Substitutions in an antibody against NADH-flavin reductase

The target is an NADH-flavin reductase from Betaproteobacteria, possibly a single domain of it. The site consists largely of loops, with neighboring stretches of helix and strand, and mixes acidic side chains with nonpolar ones.

Target sequence: MVVGGAGSLEVAPGVQLVDTPEFPEQWKASALGAREALNLLRAETELNWTLLSPSAMLQPGQRTGQFRLGKDQLLVDAEGNSHISVEDYAVAMIDELEKGEHPRSRFTVGY

Starting antibody Fv: VH: EVQLVESGGGLVQPGGSLRLSCAASGYTIDAYGINWVRQAPGKGLEWMGWILAKKDKTIYADSVKGRFTFSLDTSKSTAYLQMNSLRAEDTAVYYCARKTIFSFLSYWGQGTLVTVSS VL: DIQMTQSPSSLSASVGDRVTITCKASQNVDDFLAWYQQKPGKAPKALIYSGFFKASGVPYRFSGSGSGTDFTLTISSLQPEDFATYYCQQRSKYTYTFGQGTKVEIK

Predicted starting complex, target first:
Amino acid sequence: MVVGGAGSLEVAPGVQLVDTPEFPEQWKASALGAREALNLLRAETELNWTLLSPSAMLQPGQRTGQFRLGKDQLLVDAEGNSHISVEDYAVAMIDELEKGEHPRSRFTVGY
Amino acid sequence: EVQLVESGGGLVQPGGSLRLSCAASGYTIDAYGINWVRQAPGKGLEWMGWILAKKDKTIYADSVKGRFTFSLDTSKSTAYLQMNSLRAEDTAVYYCARKTIFSFLSYWGQGTLVTVSS
Amino acid sequence: DIQMTQSPSSLSASVGDRVTITCKASQNVDDFLAWYQQKPGKAPKALIYSGFFKASGVPYRFSGSGSGTDFTLTISSLQPEDFATYYCQQRSKYTYTFGQGTKVEIK
Repeated sequence: MVVGGAGSLEVAPGVQLVDTPEFPEQWKASALGAREALNLLRAETELNWTLLSPSAMLQPGQRTGQFRLGKDQLLVDAEGNSHISVEDYAVAMIDELEKGEHPRSRFTVGY
Repeated sequence: EVQLVESGGGLVQPGGSLRLSCAASGYTIDAYGINWVRQAPGKGLEWMGWILAKKDKTIYADSVKGRFTFSLDTSKSTAYLQMNSLRAEDTAVYYCARKTIFSFLSYWGQGTLVTVSS
Repeated sequence: DIQMTQSPSSLSASVGDRVTITCKASQNVDDFLAWYQQKPGKAPKALIYSGFFKASGVPYRFSGSGSGTDFTLTISSLQPEDFATYYCQQRSKYTYTFGQGTKVEIK
């Protein structure tokens, strides 16, 4: 189980979050590195990896247990924001460790 | 390149109506929230509300609720602000601004002046 | 409603000075605070969001800090182009509220 970044999630077909002009400059190098790490994992043939990407904003908040799961596209809520609490990110991670529903794939979590 | 251009400002009498336009280019207008912000001469910024058509959501600030209406025409890539029952205190430069998924206003138009005077 | 109070309302400073502007929220807004710069006759320009992230193209001398109710914008070495009015803005839930602004003038 790998903690992923949001930068490789798509905001539109073929457009990744890290490549948008709104993406913060101070995080860009880290996000590009996380994108490359995912690319390397996708070439892996022997390890049973799973990677969980957060929403665009991952911040301390509350544990609600109520969130959505996605694949390669950025989750956006009814207000047009992309966010998840650190607590609920951890719940999604523990749920996957118990259920194993995303073998050799990246998934994402958001409200 | 994302651009927003306001138009439709001018002089209007108290009690009158005016419709402002915000023409958007460089992105799909219904995918991001469009905010309206006004600034009375010599005063600070006042948020008026936002519309996000793709989520069918519109929020108005209390100061304009009931008198002002936001709408979108996606075929023309244009947001509209309908202002009714205008008052002298509505005199301001009106801006449209696009909200990002990071919840800040990253792109602003140049503003259009509305003057409400006898 | 959440009220945003900026301090000071105005200040005079010289080129090269360190400038600090504060913004206080009437209730907890977590990290959902942005800073904007506005020059006369121009639209506002985003500087900082979520308390400390710089918007694209913002000079290194601008920094943001704080969370909850107390936030600070710092300009480490004031430049001639930094004379402007600065606004904080909260986003908590569905509404946005601007502070009253801080005018930075040349001494």

The prefixes H: and L: mark the antibody's heavy and light chains, and residues without a prefix belong to the target. Numbering runs sequentially along each chain. Every structure and effect described here is computed, not measured. Each trial is compared with the working design, the best so far, which at first is the starting antibody.

How does L:Ser56Asn compare with the working design? It is predicted to outperform it by a wide margin. In CDR-L2, the serine only grazes Pro21 and Glu25. Asparagine hydrogen-bonds to the backbone of Pro21, Phe23 and Glu25 and rests against Pro24 and Glu25, while H:Ser106 gains a hydrogen bond to Glu22. An amide can both donate and accept hydrogen bonds, which probably suits this exposed backbone. The substitution is kept.

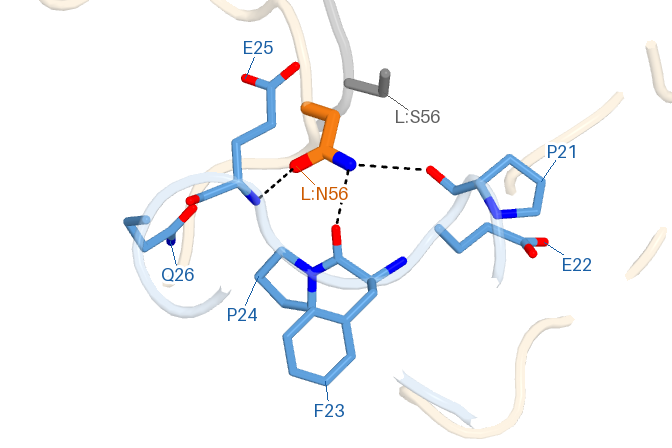
L:Ser56Asn beside target residues Pro21 to Gln26, with the old side chain gray, the new one orange and the target blue. In every panel, a dashed line is a polar contact in that particular model; the text follows the consensus of the predictions, so the two can differ.

Is the effect of L:Asn56Gln on affinity positive, negative or null? Strongly negative, by prediction. Glutamine loses the backbone hydrogen bonds and just brushes Pro21, and H:Ser106 lets go of Glu22. The amide is the same but sits one carbon farther out, so reach seems to matter as well as chemistry. Asparagine stays.

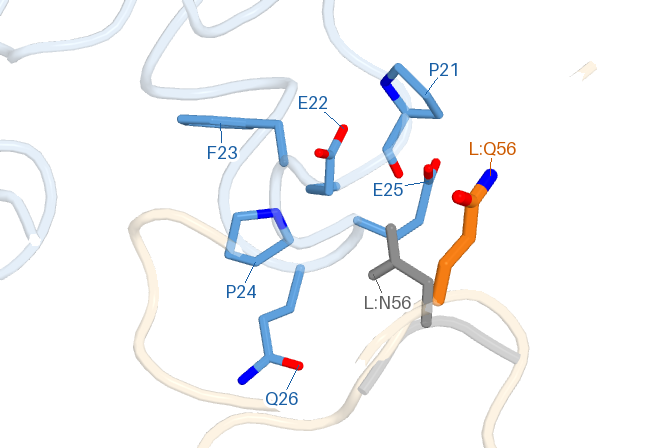
L:Asn56Gln with target residues Pro21 to Gln26.

Does binding get better or worse with L:Tyr94Leu? Worse, the prediction says. This CDR-L3 tyrosine lies against Glu79 and hydrogen-bonds to it through its own backbone. Leucine keeps the packing but loses the bond, perhaps because the ring helps position the loop. Tyrosine is retained.

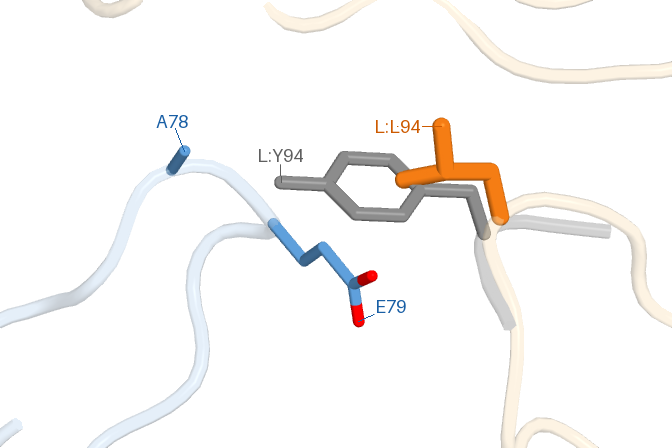
L:Tyr94Leu with target residues Ala78 and Glu79.

Is L:Ser50Leu worth making for tighter binding? No, it is expected to bind worse. The CDR-L2 serine sits at the fringe of Met57 and Gln59. Leucine settles against Met57, but L:Tyr49 loses its own contact there, and H:Ser106 no longer packs against Glu22. The extra bulk may displace its neighbors, and serine stays.

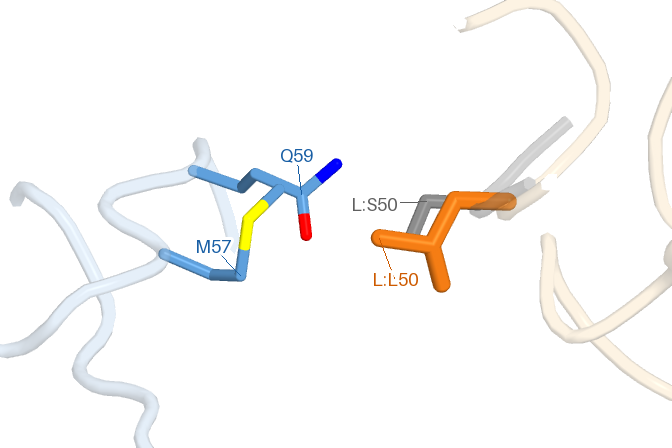
L:Ser50Leu with target residues Met57 and Gln59.

Is H:Lys99Thr going to bind worse? Yes, far worse in the prediction. This CDR-H3 lysine hydrogen-bonds to Asn81 and the backbone of Glu79. Threonine is uncharged and probably too short to do the same, although the variant cannot be placed reliably enough to show its contacts. Lysine remains.

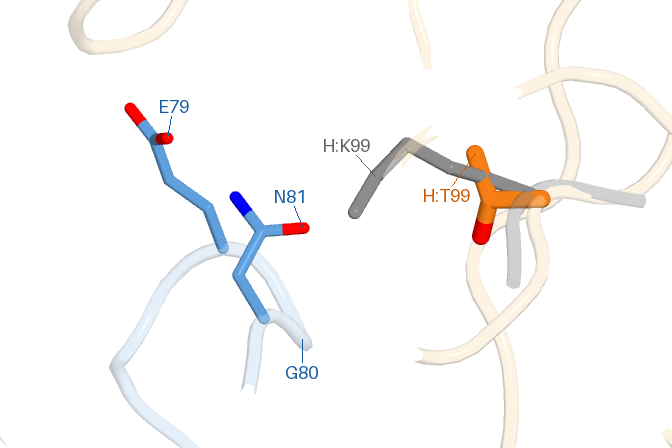
H:Lys99Thr with target residues Glu79, Gly80 and Asn81.

How does H:Phe102Thr measure up? It is predicted to underperform the working design. The CDR-H3 phenylalanine nestles among Leu17, Glu22, Phe23, Pro24, Ala56 and Met57, whereas threonine reaches only Met57. A small polar side chain presumably leaves this mostly nonpolar hollow unfilled, and it is not adopted.

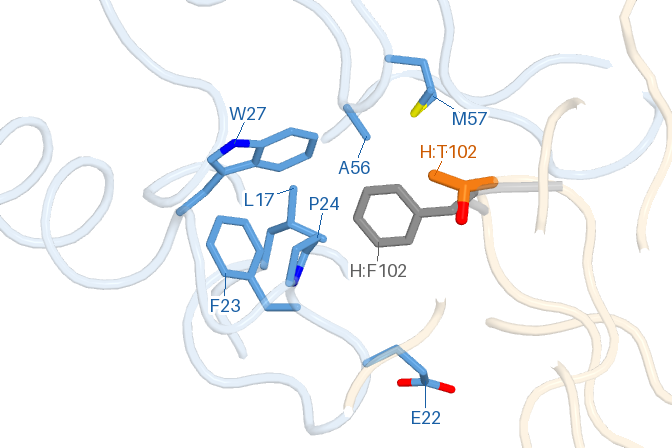
H:Phe102Thr with target residues including Leu17, Phe23, Pro24 and Met57.

Is the effect of L:Tyr94Lys positive, negative or null? The computed effect is negative. A positive charge might seem a natural partner for Glu79, but lysine hardly reaches it, giving up both the packing and the backbone hydrogen bond. H:Phe102 also loses contact with Glu22. Tyrosine stays.

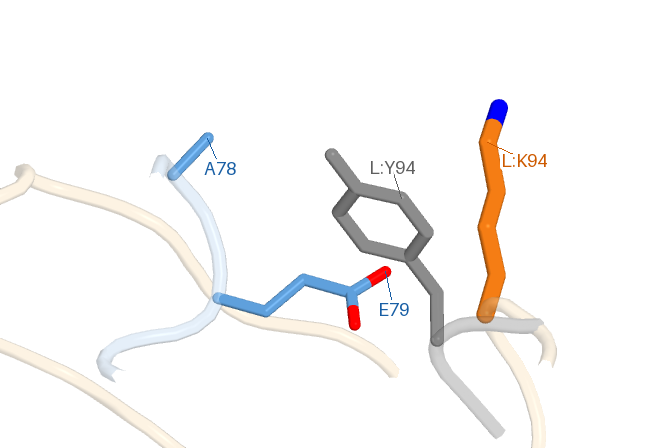
L:Tyr94Lys with target residues Ala78 and Glu79.

Does the antibody's hold on the target tighten or loosen with H:Phe102Ile? It loosens greatly, as modelled. Like threonine, isoleucine retains only Met57. H:Ile101 also loses Leu17, and H:Ser106 loses Glu22. Being hydrophobic is apparently not enough here, and the broad, flat shape of the ring seems to count. Phenylalanine remains.

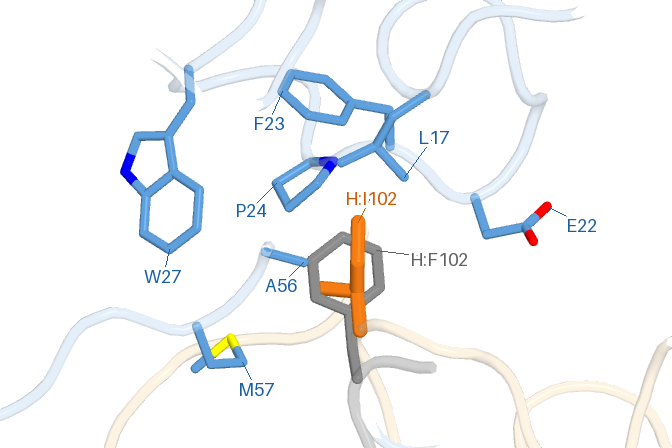
H:Phe102Ile with target residues including Leu17, Phe23, Pro24 and Met57.

Would L:Tyr94Arg be worth synthesizing? No, its predicted binding is weaker. Arginine makes only glancing contact with Glu79 and forms no salt bridge, while H:Ile101 stops packing against Ser82. Leucine, lysine and arginine all lose the backbone hydrogen bond, which suggests that tyrosine holds this loop in a useful shape. It stays.

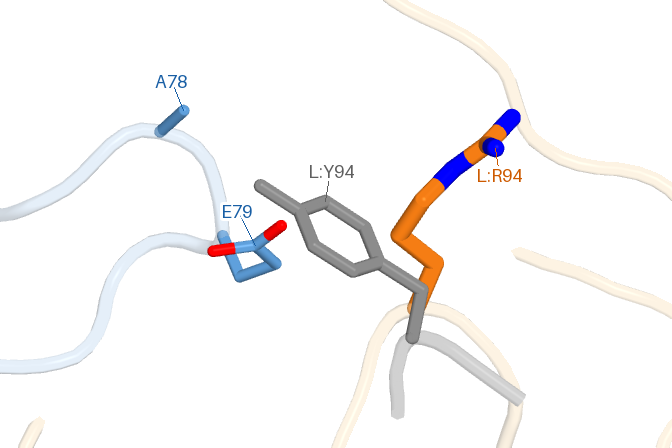
L:Tyr94Arg with target residues Ala78 and Glu79.

Will H:Leu52Tyr bind worse? No, it is predicted to bind better. The CDR-H2 leucine skims Ala78, Glu79 and Gly80, while tyrosine lies against all of them. Nearby, H:Lys54 gains contact with Val76 and H:Lys55 with Asp77. Alanine and glycine leave a loop's backbone accessible, which probably suits a flat ring. Tyrosine joins the working design.

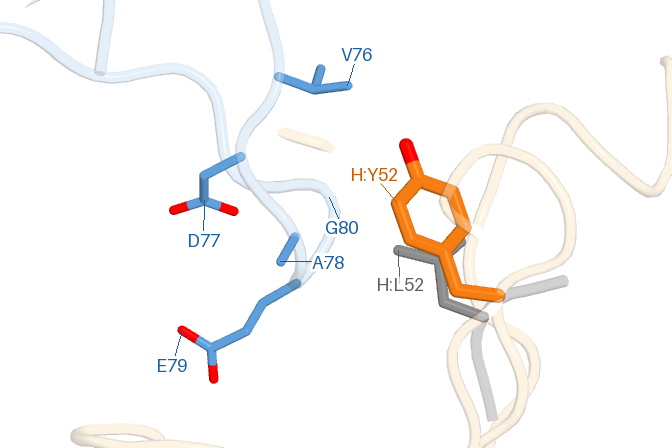
H:Leu52Tyr with target residues Val76 to Gly80.

How do H:Ile101Val and L:Asp30Arg together compare with the working design? They are predicted to outperform it. In CDR-H3, valine keeps the contact with Leu74 and the backbone-to-backbone hydrogen bond with Ser82, but no longer packs against Leu17 or Ser82. Neither residue at L:30, in CDR-L1, touches the target steadily. H:Tyr32 gains Val11, and H:Ser106 loses Glu22. These contacts do not explain the gain, and neither substitution can be credited alone. Both are carried forward.

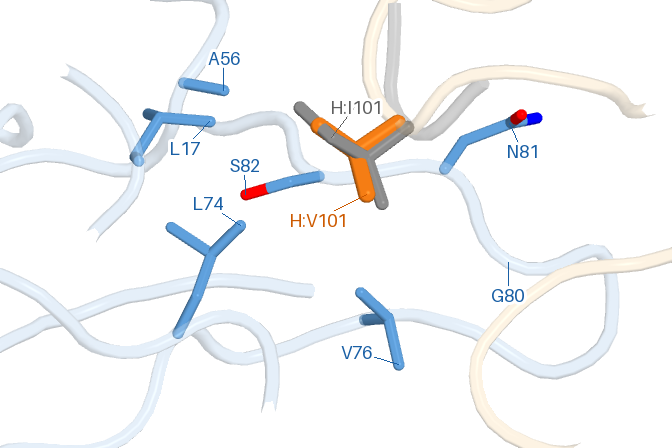
H:Ile101Val with target residues including Leu17, Leu74 and Ser82.

Is the joint effect of H:Ser103Gly and L:Asn56Ser positive, negative or null? About null, by prediction. Glycine drops the CDR-H3 hydrogen bond to Asn81, and serine drops those to the backbone of Pro21, Phe23 and Glu25. H:Tyr32 loses Val11, and H:Tyr107 loses Pro21. The contacts cannot account for so little change, given asparagine's earlier advantage. Glycine may compensate, or the advantage may depend on the rest of the design. Neither substitution is kept.

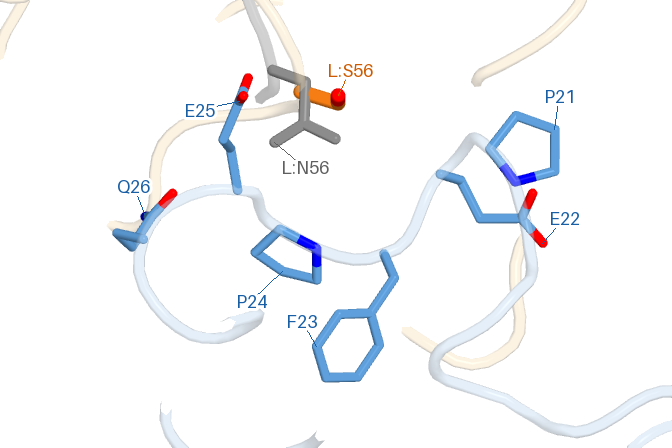
L:Asn56Ser with target residues Pro21 to Gln26.

Does binding get better or worse with H:Tyr107Arg plus L:Asn56Leu? Far worse, according to the prediction. The CDR-H3 tyrosine packs against Pro21 and Glu22 and hydrogen-bonds to the side chain and backbone of Glu22, whereas arginine only grazes them. Leucine has no polar group to replace asparagine's hydrogen bonds. L:Tyr96 also loses its bond to Glu79, among other shifts, although H:Ser106 regains Glu22. Either substitution could be responsible, and both are dropped.

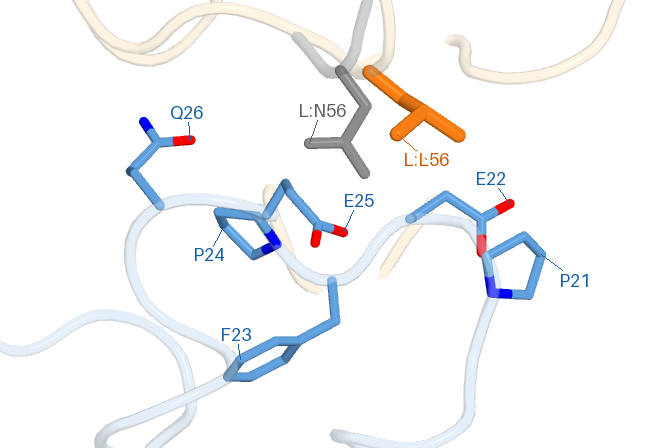
L:Asn56Leu with target residues Pro21 to Gln26.

Is the pair H:Tyr32Asp and H:Lys55Ser worth making? No, it is expected to bind worse. Aspartate in CDR-H1 abandons the contact with Val11. The CDR-H2 lysine sits near the like-charged Arg68, but it also hydrogen-bonds to the backbone of Val76 and lies along Val76, Asp77 and Ala78. Serine offers only a bond to the backbone of Ala78. H:Lys54 loses Val76, while H:Ser106 regains Glu22. Lost packing may outweigh any relief from repulsion, though the two effects cannot be separated. Neither is kept.

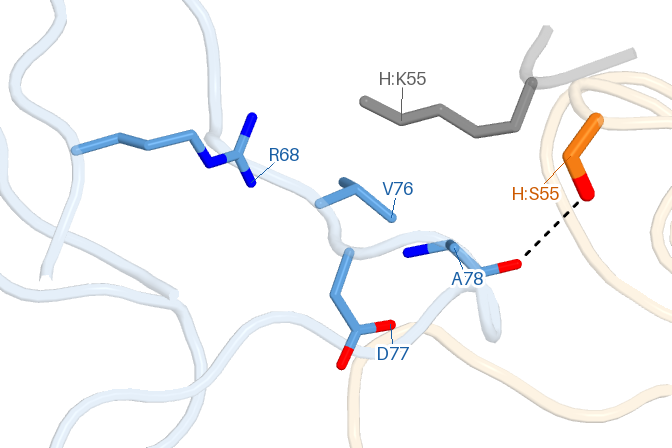
H:Lys55Ser with target residues Arg68, Val76, Asp77 and Ala78.

Is L:Phe53Tyr going to bind worse? No, about equally in the prediction. Either ring at this CDR-L2 position rests on Trp27 and Met57, although tyrosine loses Gln59. The added hydroxyl finds no partner on the target, so the shared ring probably does the work. Phenylalanine stays.

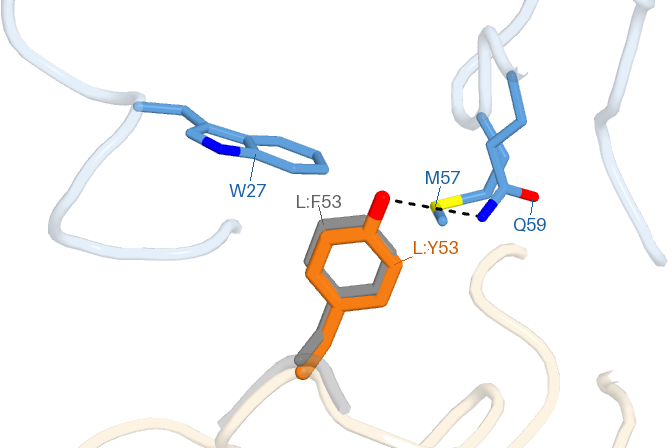
L:Phe53Tyr with target residues Trp27, Met57 and Gln59.

How do H:Phe102Val and L:Asn56Arg fare together? They are predicted to fall far short of the working design. Valine touches only Met57, and arginine keeps only the backbone hydrogen bond to Pro21. H:Lys99 gains a bond to the backbone of Gly80, but H:Thr100, H:Tyr107 and L:Tyr96 all lose contacts. Both substitutions echo earlier losses at these positions, so the blame cannot be divided. Neither is adopted.

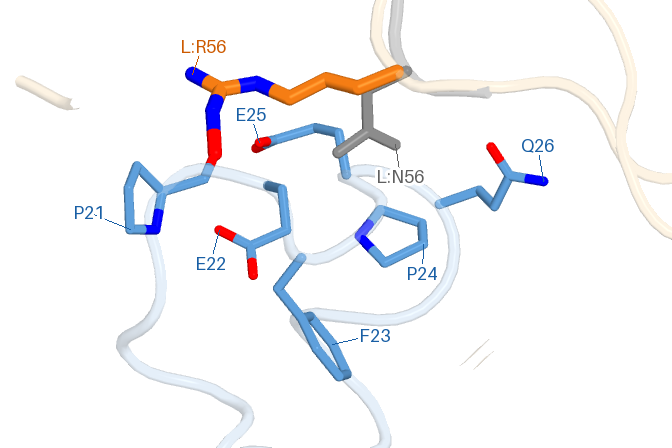
L:Asn56Arg with target residues Pro21 to Gln26.

The best design overall carries L:Ser56Asn, H:Leu52Tyr, H:Ile101Val and L:Asp30Arg. It is predicted to bind far better than the starting antibody, with a confidently modelled interface.

Final sequence: VH: EVQLVESGGGLVQPGGSLRLSCAASGYTIDAYGINWVRQAPGKGLEWMGWIYAKKDKTIYADSVKGRFTFSLDTSKSTAYLQMNSLRAEDTAVYYCARKTVFSFLSYWGQGTLVTVSS VL: DIQMTQSPSSLSASVGDRVTITCKASQNVRDFLAWYQQKPGKAPKALIYSGFFKANGVPYRFSGSGSGTDFTLTISSLQPEDFATYYCQQRSKYTYTFGQGTKVEIK

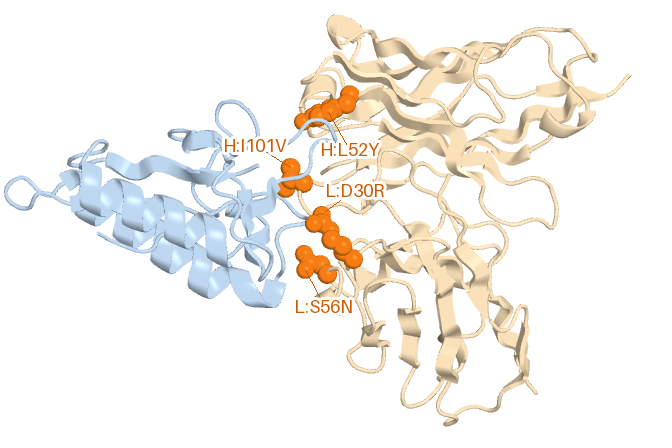
The final complex, with the target pale blue, the antibody pale orange and the side chains that differ from the start as orange spheres.

The predictions favor a binder that fills the hollow around Leu17, Phe23 and Met57 with an aromatic ring at H:102, and reaches Glu79 and Asn81 with a long hydrogen-bond donor, lysine, at H:99. They favor tyrosines at H:52 and L:94 against the Ala78 to Gly80 loop, and accept phenylalanine or tyrosine at L:53. A short amide at L:56 suits the backbone from Pro21 to Glu25, although serine does about as well when paired with H:Ser103Gly. The best model also engages Glu22 through H:Tyr107 and a salt bridge from H:Arg98, and Ser82 through the backbone of H:Val101, but these are not tested in isolation.

The predictions disfavor small or branched side chains at H:102, threonine at H:99, a longer amide at L:56 and leucine's bulk at L:50. They also argue against trading a well-seated ring for a positive charge merely because a glutamate is near.